The target is an HTH luxR-type domain-containing protein from Cytophagales, possibly just one domain of it.

Target sequence: MHTLNNLSPQEKKILQLISLGFKSKQIAEKLFISTHTVKNHKSNICIKLNFKTTAELNFYAFSNAALLQDLGGADTYLSG

Starting antibody Fv, numbered sequentially along each chain: VH: EVKLVESGPELKKPGETVKISCKASGFTYTGYVMNWVKQAPGKGLKWMGWIFSVPNKPTYADDFKGRFAFSLETSASTAYLQINNLKNEDTATYFCARIDLEDGFKMYWGQGTTLTVSS VL: DIVMTQAPATLSVTPGDRVSLSCRASQSIKRVLYWYQQKSHESPRLLLKYASIRESGIPSRFSGSGSGSDFTLTINSVEPEDVGMYYCQNYYLISSTFGGGTKLEIK

Folding the sequences together gives this model.
Amino acid sequence: MHTLNNLSPQEKKILQLISLGFKSKQIAEKLFISTHTVKNHKSNICIKLNFKTTAELNFYAFSNAALLQDLGGADTYLSG
Amino acid sequence: EVKLVESGPELKKPGETVKISCKASGFTYTGYVMNWVKQAPGKGLKWMGWIFSVPNKPTYADDFKGRFAFSLETSASTAYLQINNLKNEDTATYFCARIDLEDGFKMYWGQGTTLTVSS
Amino acid sequence: DIVMTQAPATLSVTPGDRVSLSCRASQSIKRVLYWYQQKSHESPRLLLKYASIRESGIPSRFSGSGSGSDFTLTINSVEPEDVGMYYCQNYYLISSTFGGGTKLEIK
Repeated sequence: MHTLNNLSPQEKKILQLISLGFKSKQIAEKLFISTHTVKNHKSNICIKLNFKTTAELNFYAFSNAALLQDLGGADTYLSG
Repeated sequence: EVKLVESGPELKKPGETVKISCKASGFTYTGYVMNWVKQAPGKGLKWMGWIFSVPNKPTYADDFKGRFAFSLETSASTAYLQINNLKNEDTATYFCARIDLEDGFKMYWGQGTTLTVSS
Repeated sequence: DIVMTQAPATLSVTPGDRVSLSCRASQSIKRVLYWYQQKSHESPRLLLKYASIRESGIPSRFSGSGSGSDFTLTINSVEPEDVGMYYCQNYYLISSTFGGGTKLEIK
């Protein structure tokens, strides 16, 4: 997965949380940042991974959830 | 209210073609994955594959490569499963199942379409 | 393809019992496992996603555990309405498979 190394630590955390089905507001709450900041990070992830839409980003995250669990720091967000 | 409504029961003969529809209503998001799931009478669930709404790309499970085709008609909010050259083993209930990629990966199921293939 | 093996094939229980249903994957799927309930003549209903996260509206008596290749669905106190089939499913990369199911019935 050669393009994930270009993501910042915060971008990796956000991508992991997307893969678990959390929406921007929930991600913002879990990371103690604004929803606006989360959306900016999502836009940057799209640019870095060459996605044209957030739907493409969400599909990538959904279909690669197992891989994304290895990006680190996400284990505390898995309890329901 | 969101829901998925599948087309009615089908009675077919071997060699024929069927096209099952799954109409979505009440959804506001266009980013989704539509799964198709087969359940033969008295048997378990079998994943057939899925189709991604943008760029409208299907993926088929190995057992369903060939005679099976998924498609979307976005103007009608409808997903289709087409089965060509029907065989007796295609007798089953076919479910559509939608995962909303823009709404927390929430999952919705159609009511199922019963297909009977017999001579 | 990843093979999902469910055990037992049938569970006969008394209301109030605590029961556990097993699902084993032929290789690690991390926590990308879904649990479904299917009552007679109905569509499946998603109970749990990512091994342990309850879907909205699912009663708290349903819980899930496990990661890697061994997973458990627990019903803390079975109710008569819980009769039906229970399936596990993975979504590993761009593929998916269901387990064979466990039938839950009341004595």

Nothing here was measured: the structures and outcomes all come from computational prediction.

## Light-chain I53M

Does binding get worse or better with light-chain I53M? Better, the prediction says. In CDR-L2, isoleucine rests against target L78, whereas methionine meets the ring of target F22 in a loop. Its longer, more flexible side chain probably helps it reach that aromatic surface. This mutant becomes the current lead.

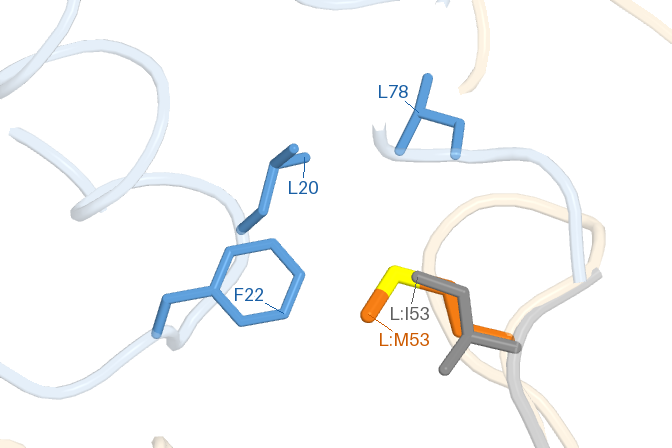
Light-chain I53M is shown near target L20, F22 and L78, with the old side chain gray, the new one orange and target residues blue. The close-ups each come from a single predicted structure, whose polar contacts are dashed; the text goes by what most predictions agree on, which may be fewer bonds.

## Heavy-chain K106D

Does heavy-chain K106D bring stronger binding than the current lead has? No, predicted binding weakens. The CDR-H3 lysine has no lasting contact with the target, while aspartate forms a salt bridge with target K23. However, heavy-chain D103 loses its own bridge to K23, instead lying against it and hydrogen bonding to target S24. Heavy-chain W50 also loses target S63, and heavy-chain F52 loses target E56. The two acids may compete for one lysine and unsettle the surrounding fit, so K106 stays.

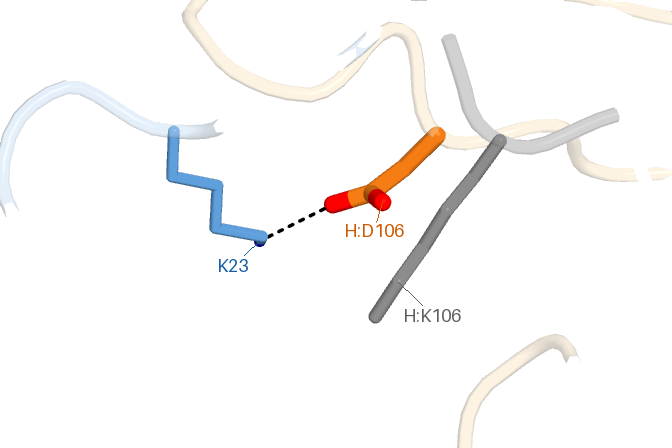
Heavy-chain K106D is shown with target K23.

## Light-chain L93Y

Could light-chain L93Y cost the binder some of its grip? No, the modelled grip stays about as before. Leucine in CDR-L3 only grazes target S63. Tyrosine lies against target N64 and L67, and its backbone hydrogen bonds to that of S63. These extra contacts bring no clear benefit, and the substitution is not kept.

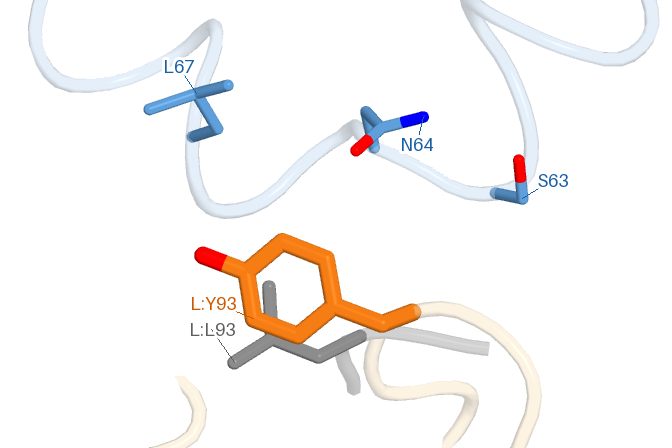
Light-chain L93Y is shown with target S63, N64 and L67.

## Heavy-chain G104L

How does heavy-chain G104L affect recognition of the target? Predicted recognition suffers badly. This CDR-H3 glycine sits lightly beside target G21 and K23. Leucine presses against K23, but neighbouring heavy-chain F105 loses contact with target I18. A bulky side chain probably crowds the loop and shifts the phenylalanine, so glycine stays.

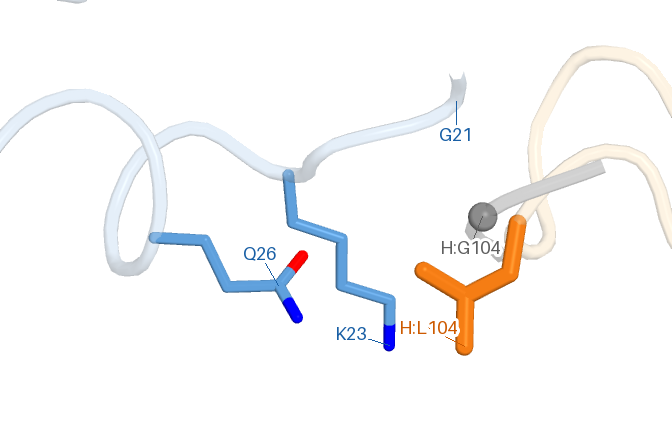
Heavy-chain G104L is shown with target G21, K23 and Q26.

## Light-chain I94L

Is binding worse or better with light-chain I94L? Most likely neither, according to the model. Isoleucine in CDR-L3 brushes target S63, and leucine brushes both S63 and F59, while light-chain L93 gains a contact with target L67. Neither isomer engages the target closely, which may explain why the swap matters so little. The current lead stands.

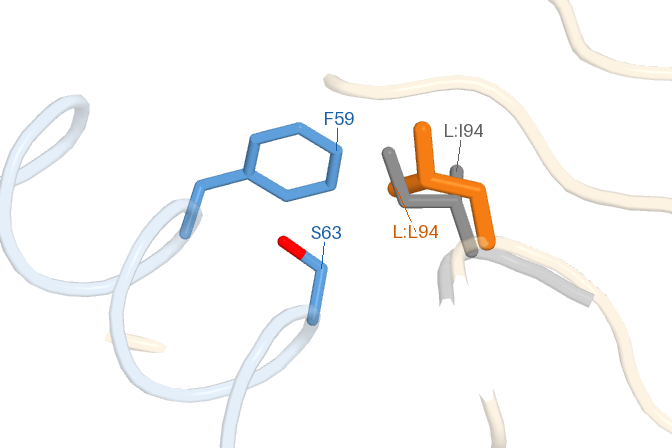
Light-chain I94L is shown with target F59 and S63.

## Light-chain Y91R

Does light-chain Y91R strengthen binding? No, computed binding roughly matches the current lead. The CDR-L3 tyrosine lies against target F62, which arginine hardly reaches. The contacts do not explain why giving up an aromatic partner costs so little, though several heavy-chain residues still cover F62. Tyrosine is retained.

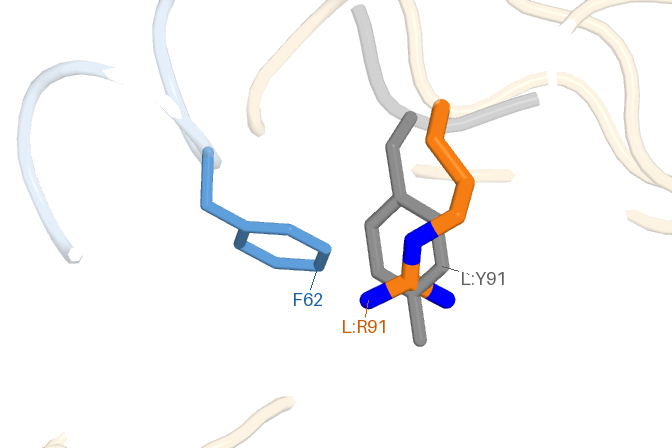
Light-chain Y91R is shown with target F62.

## Heavy-chain P55Y

Could heavy-chain P55Y loosen the binder's hold? No, the hold is predicted to tighten. Proline in CDR-H2 only skims target E56, whereas tyrosine both rests against that helical glutamate and hydrogen bonds to it. Adjacent heavy-chain V54 now meets E56 too. The gain plausibly comes from a long side chain with a donor suited to a carboxylate, although removing proline may also relax the loop. This mutant becomes the current lead, carrying light-chain I53M with it.

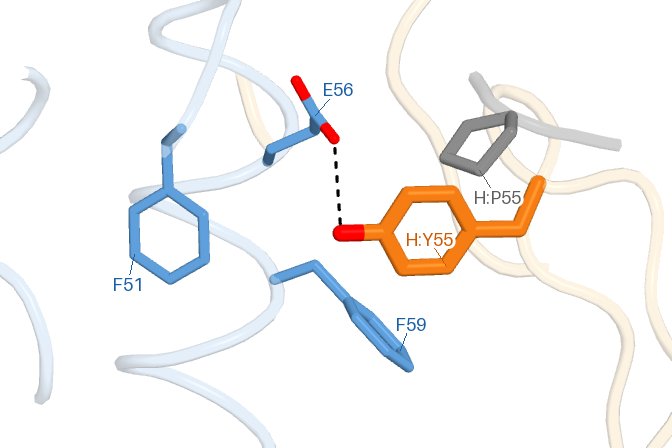
Heavy-chain P55Y is shown with target F51, E56 and F59.

## Heavy-chain G104A

What does heavy-chain G104A do to recognition? It looks essentially the same in the prediction. Alanine makes closer contact with target K23 than glycine does, and heavy-chain F105 keeps its partners. Further away, heavy-chain V54 loses target E56, while light-chain S52 and M53 engage target L78. There seems to be room for a methyl group where leucine is too large, but with no gain, glycine remains.

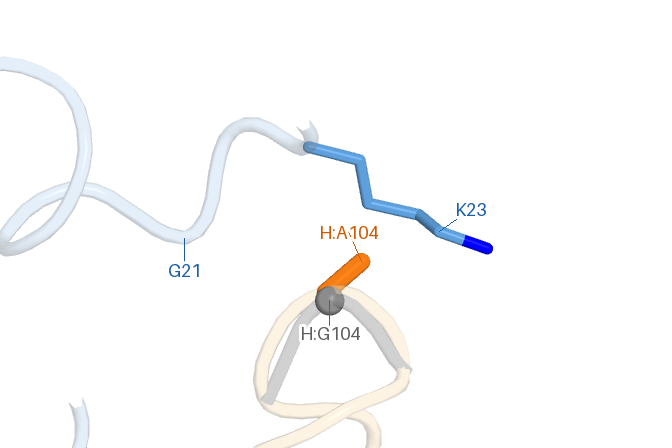
Heavy-chain G104A is shown with target G21 and K23.

## Light-chain K30R

Would binding improve or decline with light-chain K30R? Neither is expected. In CDR-L1, lysine and arginine both lie along target A66 and Q69 and form a salt bridge with target D70. Either long, positively charged side chain appears able to do this job, and lysine is kept.

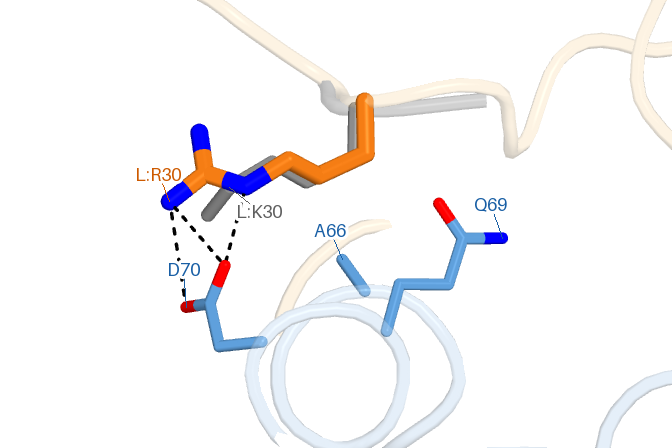
Light-chain K30R is shown with target A66, Q69 and D70.

## Light-chain L93K

Does light-chain L93K give a stronger binder? No, predicted strength is about level. In the current lead, L93 rests against target L67, but lysine finds no stable partner. Meanwhile, light-chain S52 hydrogen bonds to the backbone of target L78, and light-chain M53 touches that residue. The contact with L67 seems dispensable, though these gains could offset its loss. The substitution is set aside.

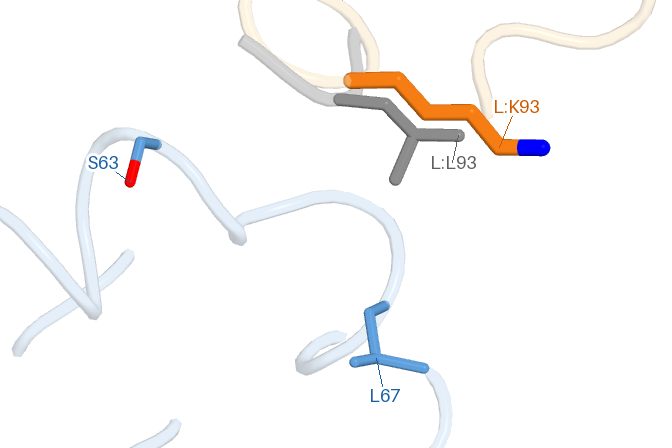
Light-chain L93K is shown with target S63 and L67.

## Light-chain I29V

Might light-chain I29V weaken the grip? No, the computed grip hardly changes. Isoleucine in CDR-L1 makes only glancing contact with target A66, and the shorter valine has no consistent contact at all. The missing carbon apparently contributes little to the interface. I29 stays.

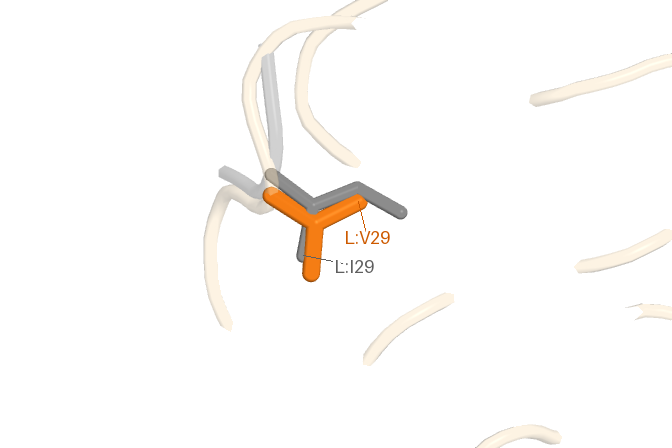
Light-chain I29V is shown with no target residue close enough to draw.

## Light-chain Y50L

How well does the binder recognise the target with light-chain Y50L? About as well as before, in the model. The CDR-L2 tyrosine contacts target L20 and hydrogen bonds to the backbone of target S19. Leucine cannot make that bond, but it keeps L20 and adds target L78, which light-chain M53 also reaches. Added hydrophobic contact may make up for the lost polar one. The current lead is unchanged.

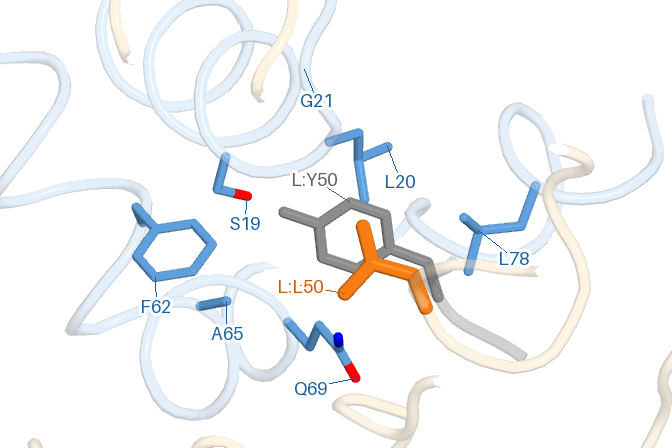
Light-chain Y50L is shown among target residues including S19, L20 and L78.

## Heavy-chain Y55K

Does binding get worse or better with heavy-chain Y55K? Neither, as far as the prediction can tell. Lysine lies against target E56 as tyrosine does, replacing the hydrogen bond with a salt bridge. Heavy-chain V54 loses E56, and light-chain M53 gains target L78. An aromatic ring therefore seems unnecessary here, provided the side chain reaches the glutamate with a complementary polar group. Tyrosine remains in place.

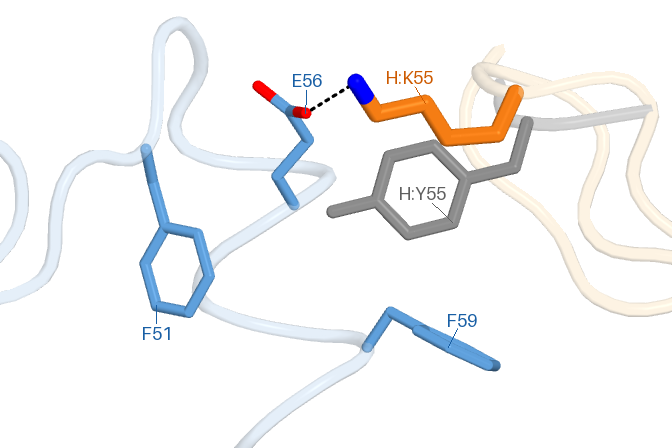
Heavy-chain Y55K is shown with target F51, E56 and F59.

## Light-chain L93D

Does light-chain L93D bind more strongly than the current lead? No, the two are predicted to be comparable. Aspartate gives up leucine's contact with target L67 and just brushes target S63, while light-chain M53 picks up target L78. Since a negative charge is tolerated as well as a positive one, this position probably faces largely into solvent. The substitution is not adopted.

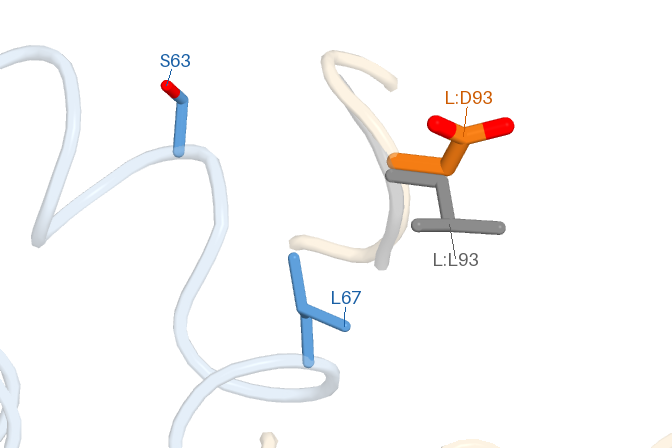
Light-chain L93D is shown with target S63 and L67.

## Light-chain V32I

Could light-chain V32I cost some grip? No, the modelled grip holds about steady. Valine and isoleucine in CDR-L1 both sit against target A65 and A66. These small helical residues seem to offer a shallow nonpolar patch, where an extra carbon fits but finds no new partner. Valine stays.

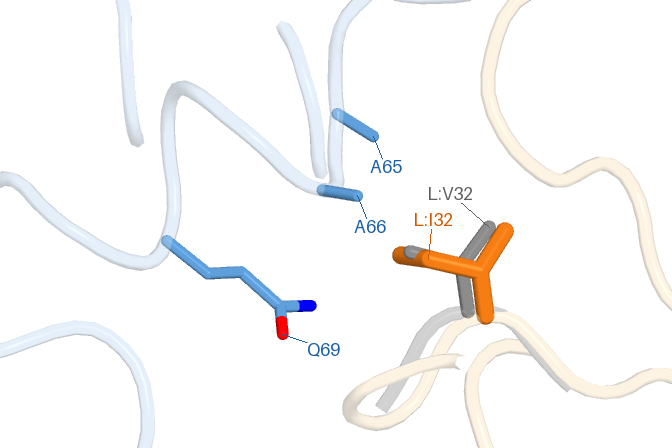
Light-chain V32I is shown with target A65, A66 and Q69.

## Heavy-chain F105K

What effect does heavy-chain F105K have on recognition? Recognition is predicted to fall sharply. In the current lead, this CDR-H3 phenylalanine nestles among target I18, S19, G21, N58 and F62. Lysine keeps G21 and F62 and hydrogen bonds to the backbone of I18, but loses the rest of the ring's close fit. Heavy-chain V54 also loses target E56. A thin, charged chain probably fills this largely nonpolar site poorly, and the hydrogen bond does not compensate. F105 is retained.

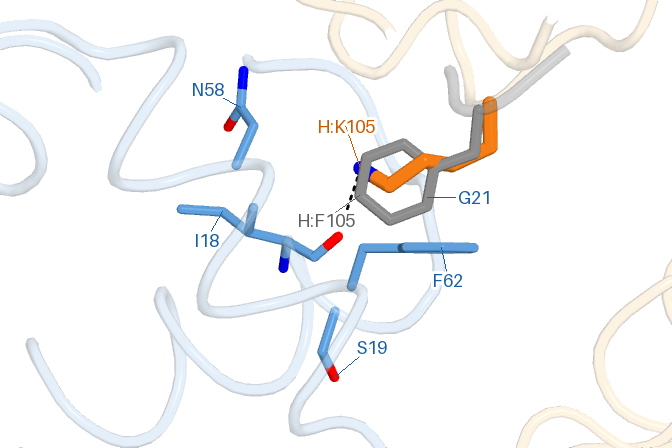
Heavy-chain F105K is shown with target I18, S19, G21, N58 and F62.

## Light-chain L93R

Is binding better or worse with light-chain L93R? Most likely neither, by prediction. Arginine drops leucine's contact with target L67 and only skims target S63, while light-chain M53 again meets target L78. As with tyrosine, lysine and aspartate, the result suggests a permissive position at the edge of the interface. Leucine stays.

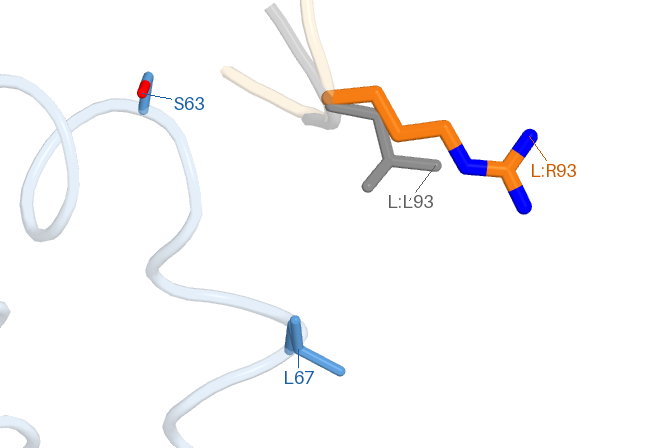
Light-chain L93R is shown with target S63 and L67.

## Heavy-chain G104P

Does heavy-chain G104P bring about stronger binding? No, computed binding weakens. Proline sits against target K23, which glycine only grazes. Alanine and leucine make that contact too, with differing outcomes, so it does not explain the decline. Proline's ring may restrict a backbone shape that glycine and alanine can adopt. The substitution is not carried forward.

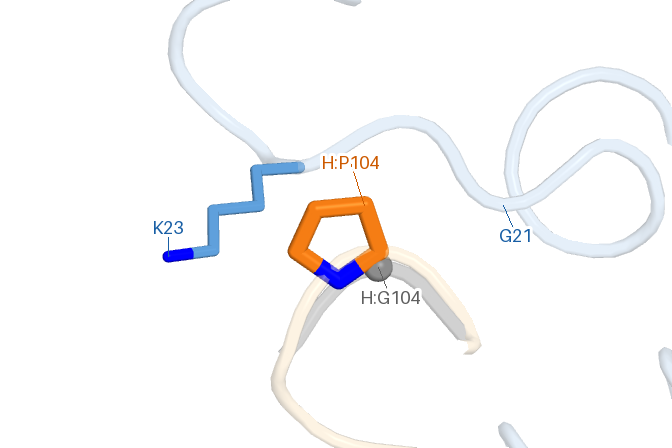
Heavy-chain G104P is shown with target G21 and K23.

## The resulting design

The best design overall combines light-chain I53M with heavy-chain P55Y. It is predicted to bind better than the starting antibody, and its interface is modelled with confidence.

Final sequence: VH: EVKLVESGPELKKPGETVKISCKASGFTYTGYVMNWVKQAPGKGLKWMGWIFSVYNKPTYADDFKGRFAFSLETSASTAYLQINNLKNEDTATYFCARIDLEDGFKMYWGQGTTLTVSS VL: DIVMTQAPATLSVTPGDRVSLSCRASQSIKRVLYWYQQKSHESPRLLLKYASMRESGIPSRFSGSGSGSDFTLTINSVEPEDVGMYYCQNYYLISSTFGGGTKLEIK

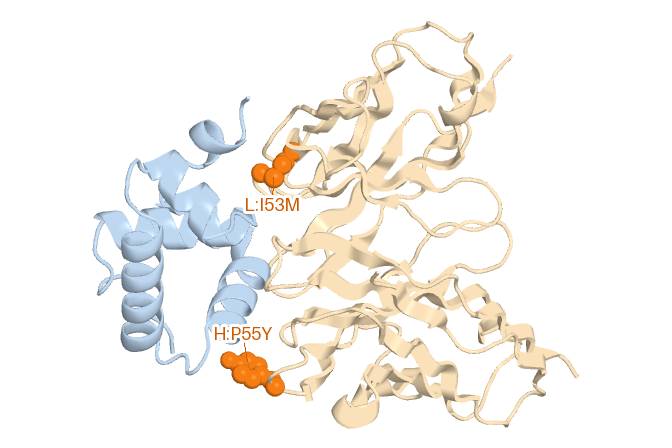
The whole final complex is shown with the target pale blue, the binder pale orange and the side chains that differ from the start as orange spheres.

## What this target wants from a binder

The predictions favor aromatic and aliphatic side chains around target F59 and F62. Heavy-chain V33, W50, F52, I99 and L101 cover this surface, although none was varied. Beside them, heavy-chain F105 reaches from target F62 to I18, S19 and G21, and is best kept large and nonpolar. The preceding heavy-chain position, 104, favors glycine or alanine.

Around that centre, the predictions favor a long side chain able to bond with target E56 at heavy-chain 55, either tyrosine or lysine, and methionine over isoleucine at light-chain 53, near target F22. Lysine or arginine at light-chain 30 pairs with target D70. Heavy-chain D103 pairs with target K23 and light-chain R31 with target D75, though neither was substituted. Valine or isoleucine suits light-chain 32, and tyrosine or leucine suits light-chain 50. The substitutions tried at light-chain 29, 91, 93 and 94 make little predicted difference, even when they add contacts.

The changes to avoid, according to the predictions, all lie in heavy-chain CDR-H3: lysine in place of F105, leucine or proline at 104, and an aspartate at 106 that takes target K23 from its existing partner.